The target is a ubiquitin-like domain-containing protein from Brassicaceae.

Target sequence: MQIIVKNMENRNVSLIVRGSTTIENLKAMIEDSEGVPVQMQRLIFSGKQLQDGHTLSHYSIQSGSYIHLVIRLVGGF

Starting nanobody, numbered sequentially: QVQLQESGGGLVQAGGSLRLSCAASGSIFSAVLLGWYRQAPGKQRELVAHSIGGIYIYYADSVKGRFTISRDNAKNTVYLQMNSLKPEDTAVYYCNAVFERSEISNQSYWGQGTQVTVSS

A model of the two together, with the target as the first chain:
Amino acid sequence: MQIIVKNMENRNVSLIVRGSTTIENLKAMIEDSEGVPVQMQRLIFSGKQLQDGHTLSHYSIQSGSYIHLVIRLVGGF
Amino acid sequence: QVQLQESGGGLVQAGGSLRLSCAASGSIFSAVLLGWYRQAPGKQRELVAHSIGGIYIYYADSVKGRFTISRDNAKNTVYLQMNSLKPEDTAVYYCNAVFERSEISNQSYWGQGTQVTVSS
């Protein structure tokens, strides 16, 4: 299925994925295409952050869904 | 609010070098991403290079080994050193700075662009 990632400059990036694709695998695909390290990525769908360890189907992401890429410096405690 | 102004473009022969500068009116120290894009006539704007967190640097395959992005925080300036220029590098070059705005959004700023023309 095709999904659309809207990057930080509002440019649409089309990716071919499956419902079984994990969030971490999606982030790896974005790193390869947009040059954003996985640890810097925050993916937003329907106003919610997508968590590693889940699949796209877990979030009900379907063909033609829009996912927003937000860049964050790691502020982990 | 940040305003960006590019400079250093011009006409250069193939094989030559140019250094682009992007001066910022406000601090770029806290920017999460600083980048350069280019747009040739009739083409979409494309990523050339960016620096995330001052540590992670990405270059488009078409410019790897020829272009270098850098920054000078004291001068609030971002640079693009362009070596071994080719006619295919002819474009308007744009500076971009991205900041955190919220937990789920960024704020992006763009310069007006500077023309680079590479003649054979």
């Amino acid at each position: 299925m095709q999904i659309i990632v809207k990057n930080m400059e509002n440019r649409n990036v089309s990716l071919i994925v499956r419902g079984s694709t994990t969030i971490e695998n999606l982030k790896a695909m974005i790193e390869d295409s947009e040059g954003v390290p996985v640890q810097m990525q925050r993916l937003i769908f329907s106003g919610k952050q997508l968590q590693d360890g889940h699949t796209l189907s877990h979030y009900s992401i379907q063909s033609g869904s829009y996912i927003h890429l937000v860049i964050r410096l790691v502020g982990g405690f | 609010q940040v305003q960006l102004q590019e400079s250093g473009g011009g006409l250069v022969q193939a094989g030559g070098s140019l250094r682009l500068s992007c001066a910022a009116s406000g601090s770029i120290f806290s920017a999460v991403l600083l980048g350069w894009y280019r747009q040739a006539p009739g083409k979409q704007r494309e990523l050339v290079a960016h620096s995330i967190g001052g540590i992670y640097i990405y270059y488009a395959d078409s410019v790897k080994g020829r272009f270098t992005i850098s920054r000078d925080n004291a001068k609030n300036t971002v640079y693009l050193q362009m070596n071994s220029l080719k006619p295919e590098d002819t474009a308007v070059y744009y500076c971009n700075a991205v900041f955190e705005r919220s937990e789920i959004s960024n704020q992006s700023y763009w310069g007006q662009g500077t023309q680079v023309t590479v003649s054979s």

All structures and binding effects here are computed predictions, not measurements.

Q: After V32→F/E103→D/S108→Y, is the binder predicted to attach better than the starting design, the initial reference?

A: No, less well. In CDR3, the shorter D103 keeps a salt bridge to target R42 but loses the one to R72. In CDR1, V32 rests against target I71 and L73, whereas phenylalanine only grazes L73. These losses may outweigh Y108's new contact with target E9.

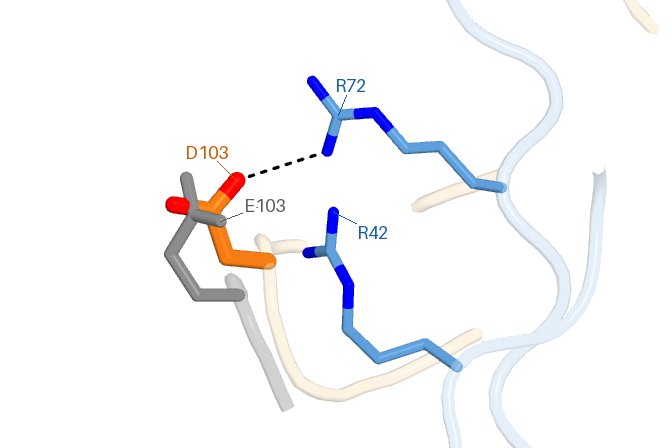
Binder E103→D is shown near target R42 and R72, with the old side chain gray, the new one orange and target residues blue. Throughout, dashed lines are the polar contacts of just the one model drawn; the text follows the consensus of the predictions, so the two can differ.

Q: Would I104→N/N106→F/S108→Y help or hurt the interaction?

A: It is predicted to hurt, and no reliable binding arrangement emerges. In the reference, I104 lies against target I44, and N106 hydrogen-bonds to the backbone of target I71. Asparagine is less suited to the first role, and a phenylalanine side chain cannot fill the second.

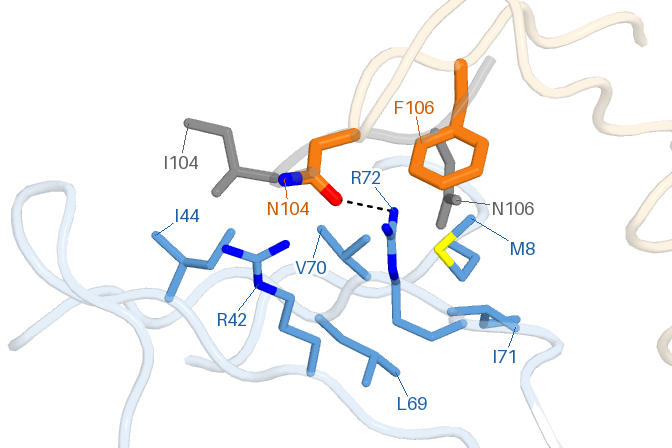
Binder I104→N/N106→F is shown near target M8, I44, V70 and I71.

Q: Does L33→K/N96→D/N106→Y make this a weaker binder?

A: No, a stronger one is predicted, and it becomes the reference. Binder position 33 trades target I71 for contact with M8 and a salt bridge to E9. Y106 preserves asparagine's contacts with target M8, V70 and I71, while its backbone gains a hydrogen bond to target N10. Together these gains may offset placing the negative D96 near target E9.

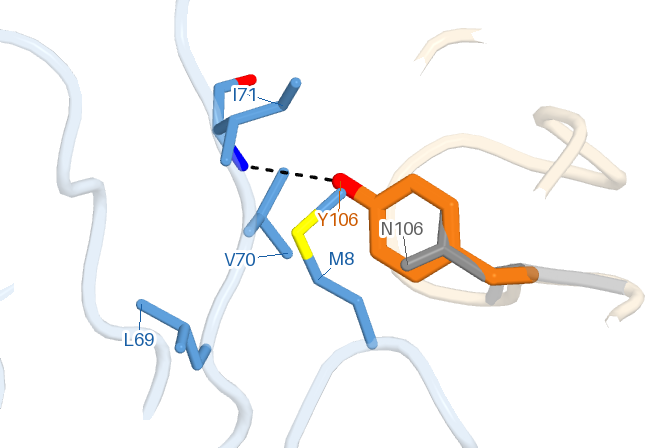
Binder N106→Y is shown near target M8, V70 and I71, with the old binder overlaid on the new pose.

Q: Is Y56→K/Y58→R/Y106→F expected to enhance or reduce affinity?

A: It is expected to reduce it greatly, with no dependable pose. CDR2 gives up rings that cover target G35, P37 and M40 for charged side chains, probably a poor match for that uncharged patch. F106 also lacks the hydroxyl that bonds to the backbone of target I71.

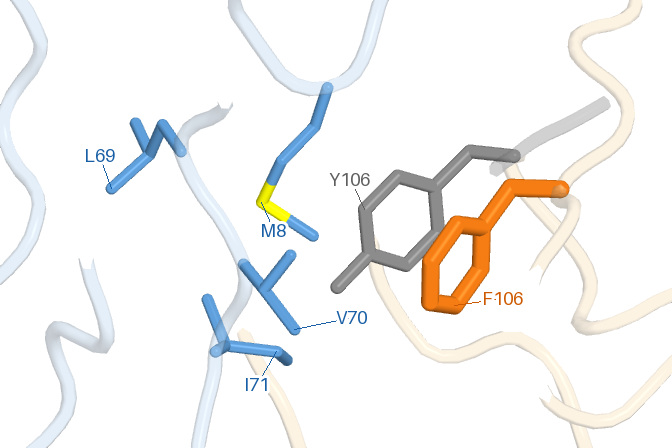
Binder Y106→F is overlaid on the earlier pose near target M8, V70 and I71.

Q: How should K33→L/D96→I/E103→H rank against the reference?

A: Below it in predicted binding. I96 replaces the like-charge pairing with target E9 by a packing contact, but L33 forfeits the salt bridge to E9 and most contact with target M8, which may matter more. Binder position 103 only brushes the target in either form.

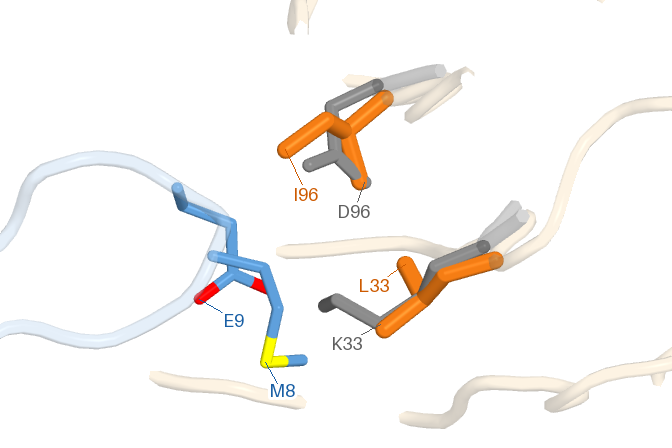
Binder K33→L/D96→I is shown beside target M8 and E9.

Q: Is K33→R/Y106→M/S108→T harmful or helpful to the complex?

A: Very harmful, as modelled. R33 stays positive but lies against target M8 and I71 without bridging to E9. M106 retains nonpolar contacts yet loses the hydrogen bonds to target N10 and I71, and position 108 loses its contact with target E9. Nonpolar packing alone seems a poor replacement for these polar links.

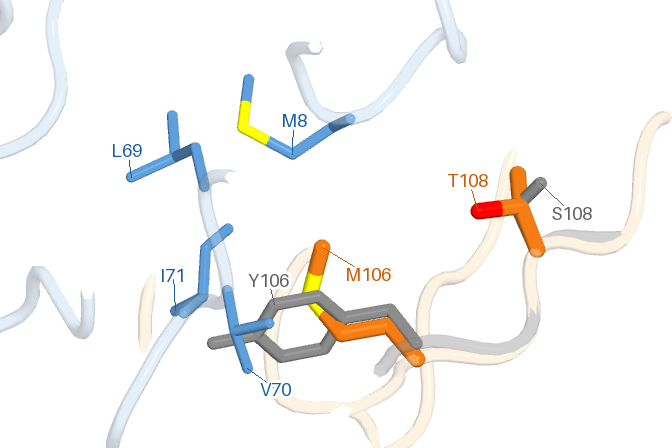
Binder Y106→M/S108→T is shown near target M8, V70 and I71, with the old binder overlaid on the new pose.

Q: After Y56→S/E103→R/Y106→D, does the binder attach better?

A: No, far weaker attachment is predicted. The pose is too uncertain to read, but the reference uses Y56 to cover target P37 and M40, and Y106 to cover target M8 and V70. Small polar replacements would plausibly leave both nonpolar patches poorly covered.

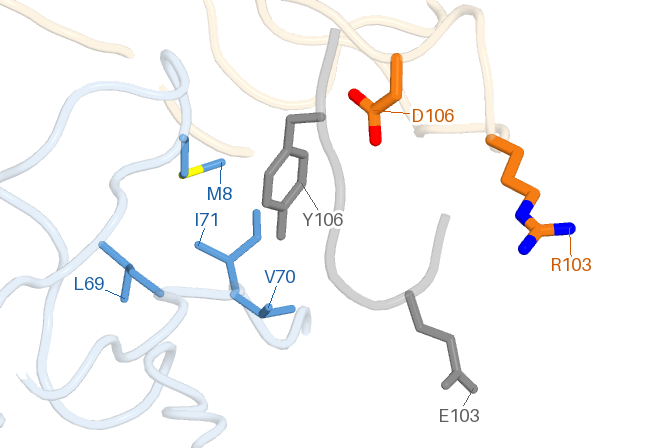
Binder E103→R/Y106→D is overlaid on the earlier pose near target M8, V70 and I71.

Q: Would I52→L help or hurt the interaction?

A: It is predicted to help, and joins the reference. Leucine keeps this CDR2 position against target V36 and M40 and also reaches I71. Nearby, binder V32 gains contact with target L73, and binder K33 with target E9. Since the two side chains are equal in size, the benefit probably comes from shape: leucine branches farther from the backbone.

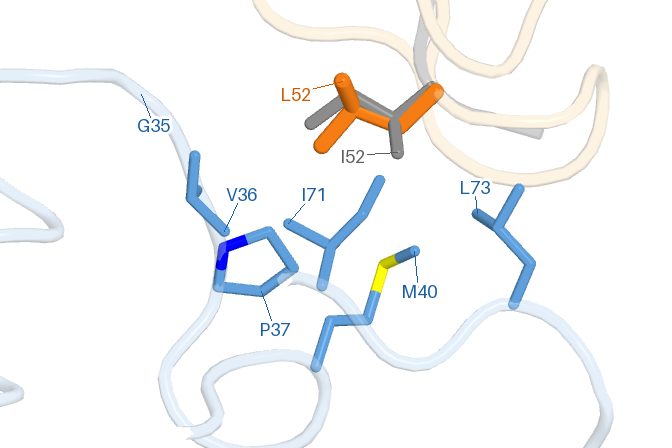
Binder I52→L is shown among target V36, M40 and I71.

Q: Does I55→S/D96→Q/Y106→N make this a weaker binder?

A: Yes, much weaker by prediction. S55 loses isoleucine's contact with target M40, and N106 keeps target V70 and I71 but loses M8 and N10. Although Q96 removes a negative charge near target E9, the salt bridge from binder K33 to that residue also disappears.

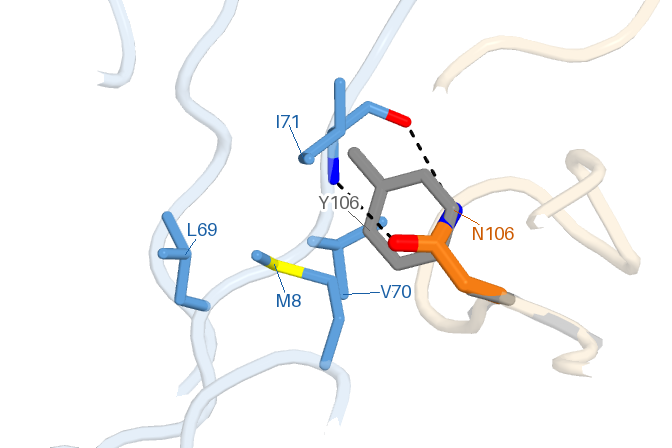
Binder Y106→N is shown near target M8, V70 and I71, with the old binder overlaid on the new pose.

Q: Is H50→Y/Y56→I/D96→N expected to enhance or reduce affinity?

A: A large reduction is expected, and the binder finds no convincing placement. In the reference, H50 hydrogen-bonds to the backbone of target G35, and Y56 covers target P37 and M40. A bulkier residue at 50 and a smaller one at 56 may spoil the fit around this loop.

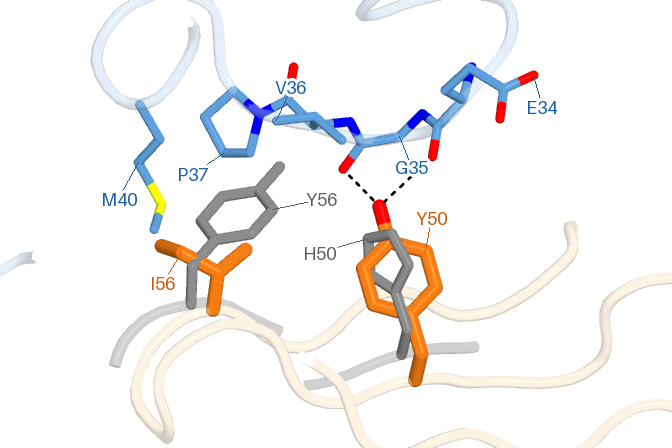
Binder H50→Y/Y56→I is shown near target G35, P37 and M40.

Q: How should K33→R/I55→E/S108→L rank against the reference?

A: Far below it in predicted binding. E55 leaves target M40 to hydrogen-bond with the backbone of target V74 and G75, while R33 and L108 both still engage target E9. The cost may lie elsewhere: binder V98 and W110 lose target E9, and binder Y106 loses target V70.

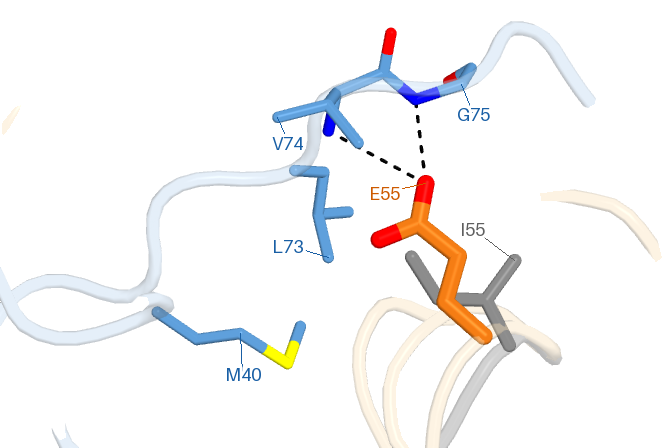
Binder I55→E is shown near target M40, V74 and G75.

Q: Is K33→L/L52→I/Y106→N harmful or helpful to the complex?

A: It is predicted to be very harmful. This trial restores three starting residues, giving up the salt bridge to target E9, L52's contact with target I71 and the hydrogen bond to target N10. Binder D96 remains, perhaps unfavorably now that no lysine at 33 balances its charge.

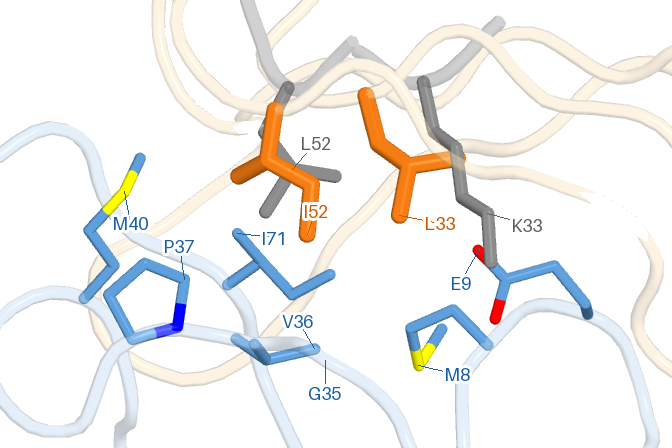
Binder K33→L/L52→I is shown near target E9, V36, M40 and I71.

Q: After V32→F/K33→R/L52→V, does the binder attach better?

A: No, it is predicted to attach far less well, without a trustworthy pose. Valine may be too short to match L52's reach across target V36, M40 and I71, while phenylalanine may be too bulky beside target L73. The arginine's share cannot be separated.

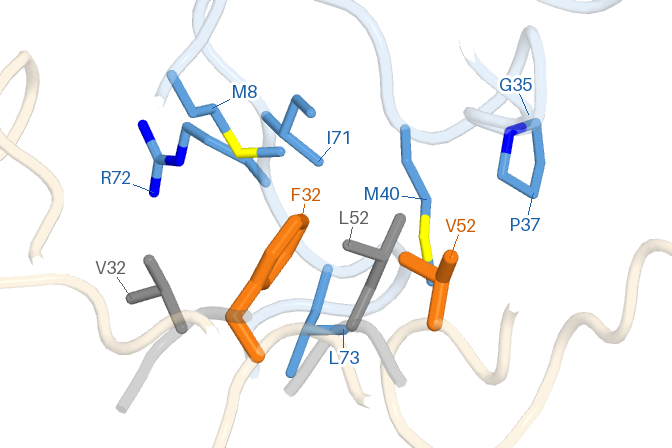
Binder V32→F/L52→V is shown near target M40, I71 and L73.

Q: Would I55→V help or hurt the interaction?

A: Neither, really, by prediction, so the reference keeps I55. The shorter valine loses steady contact with target M40, suggesting that this particular contact contributes little.

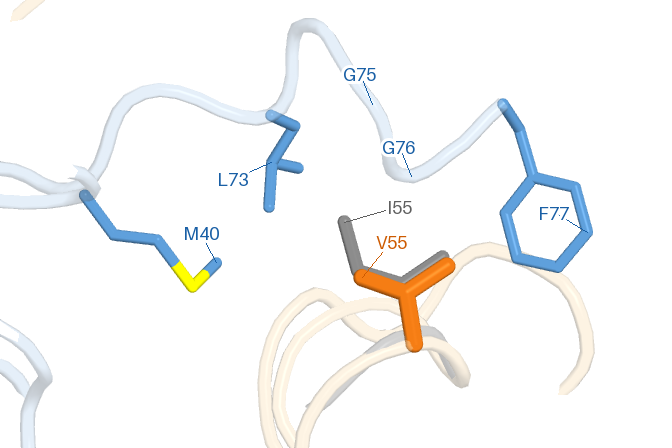
Binder I55→V is shown near target M40 and L73.

Q: Does G53→L/Y58→G/S105→E make this a weaker binder?

A: No, a stronger one is predicted, and all three substitutions enter the reference. Where G53 only skims target L73, leucine nestles against M40, I71, R72 and L73. Binder E100 gains a salt bridge to target R72, and binder I55 shifts to target L73. G58 gives up target G35 and E105 makes no steady contact, so L53 is the likeliest contributor, though it is not tested alone.

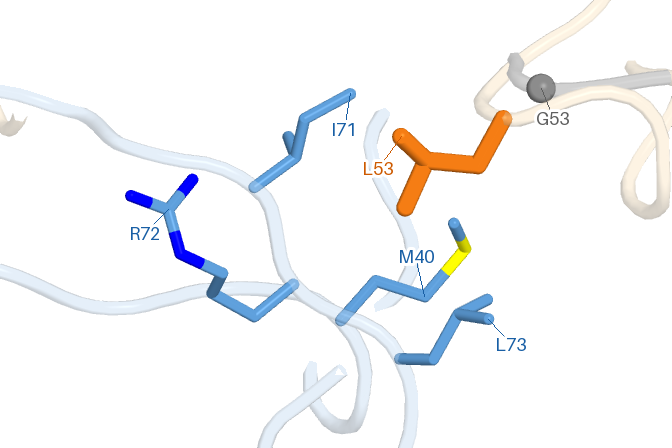
Binder G53→L is shown among target M40, I71, R72 and L73.

Q: Is I57→T/S102→G/Q107→E expected to enhance or reduce affinity?

A: It is expected to do neither, and the reference stays. None of these binder positions holds a steady target contact before or after, which fits the neutral result.

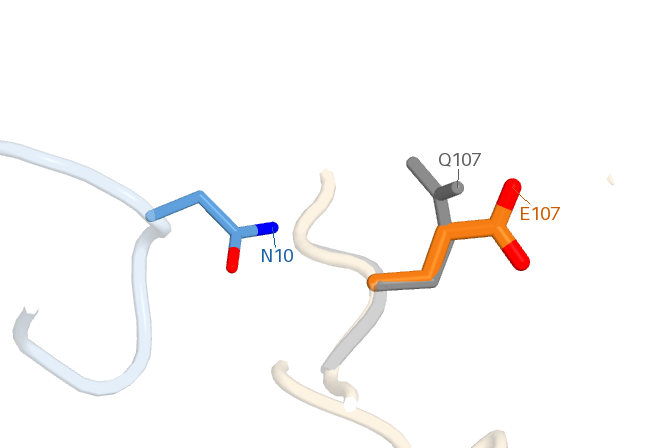
Binder Q107→E is shown near target N10.

Q: Which design comes out best overall?

A: The one carrying L33→K/I52→L/G53→L/Y58→G/N96→D/S105→E/N106→Y. It is predicted to bind far better than the start, with a confidently modelled interface.

Its sequence: QVQLQESGGGLVQAGGSLRLSCAASGSIFSAVKLGWYRQAPGKQRELVAHSLLGIYIGYADSVKGRFTISRDNAKNTVYLQMNSLKPEDTAVYYCDAVFERSEIEYQSYWGQGTQVTVSS

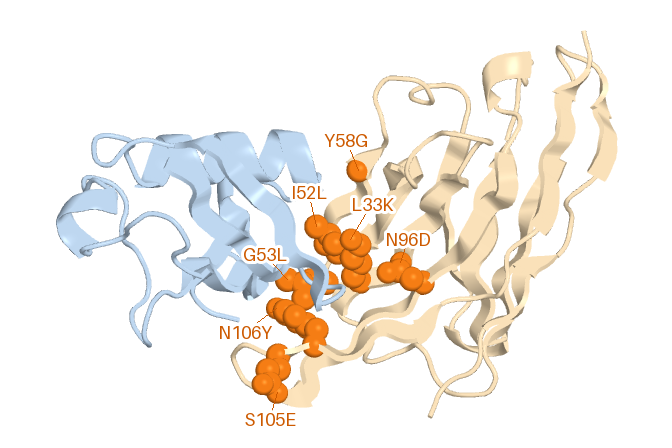
The final complex shows the target in pale blue and the binder in pale orange, with side chains changed from the start as orange spheres.

Q: What does this target want from a binder?

A: The predictions favor well-fitted nonpolar side chains supported by specific polar links. In CDR2, leucines at 52 and 53 cover the target surface around M40 and I71, with binder H50 and Y56 holding the neighboring loop. Only L52's benefit is isolated by a single substitution.

They also favor lysine at binder 33 to pair with target E9, and tyrosine at 106 to cover target M8 and V70 while hydrogen-bonding to N10 and I71. Nonpolar I104 meets target I44, and acidic E100 pairs with target R72.

The predictions discourage replacing binder K33, even with arginine, replacing Y56 or Y106, or enlarging V32 to phenylalanine, although each warning rests on combined substitutions. Binder position 55 tolerates valine, while its polar replacements appear only in designs predicted to bind far worse.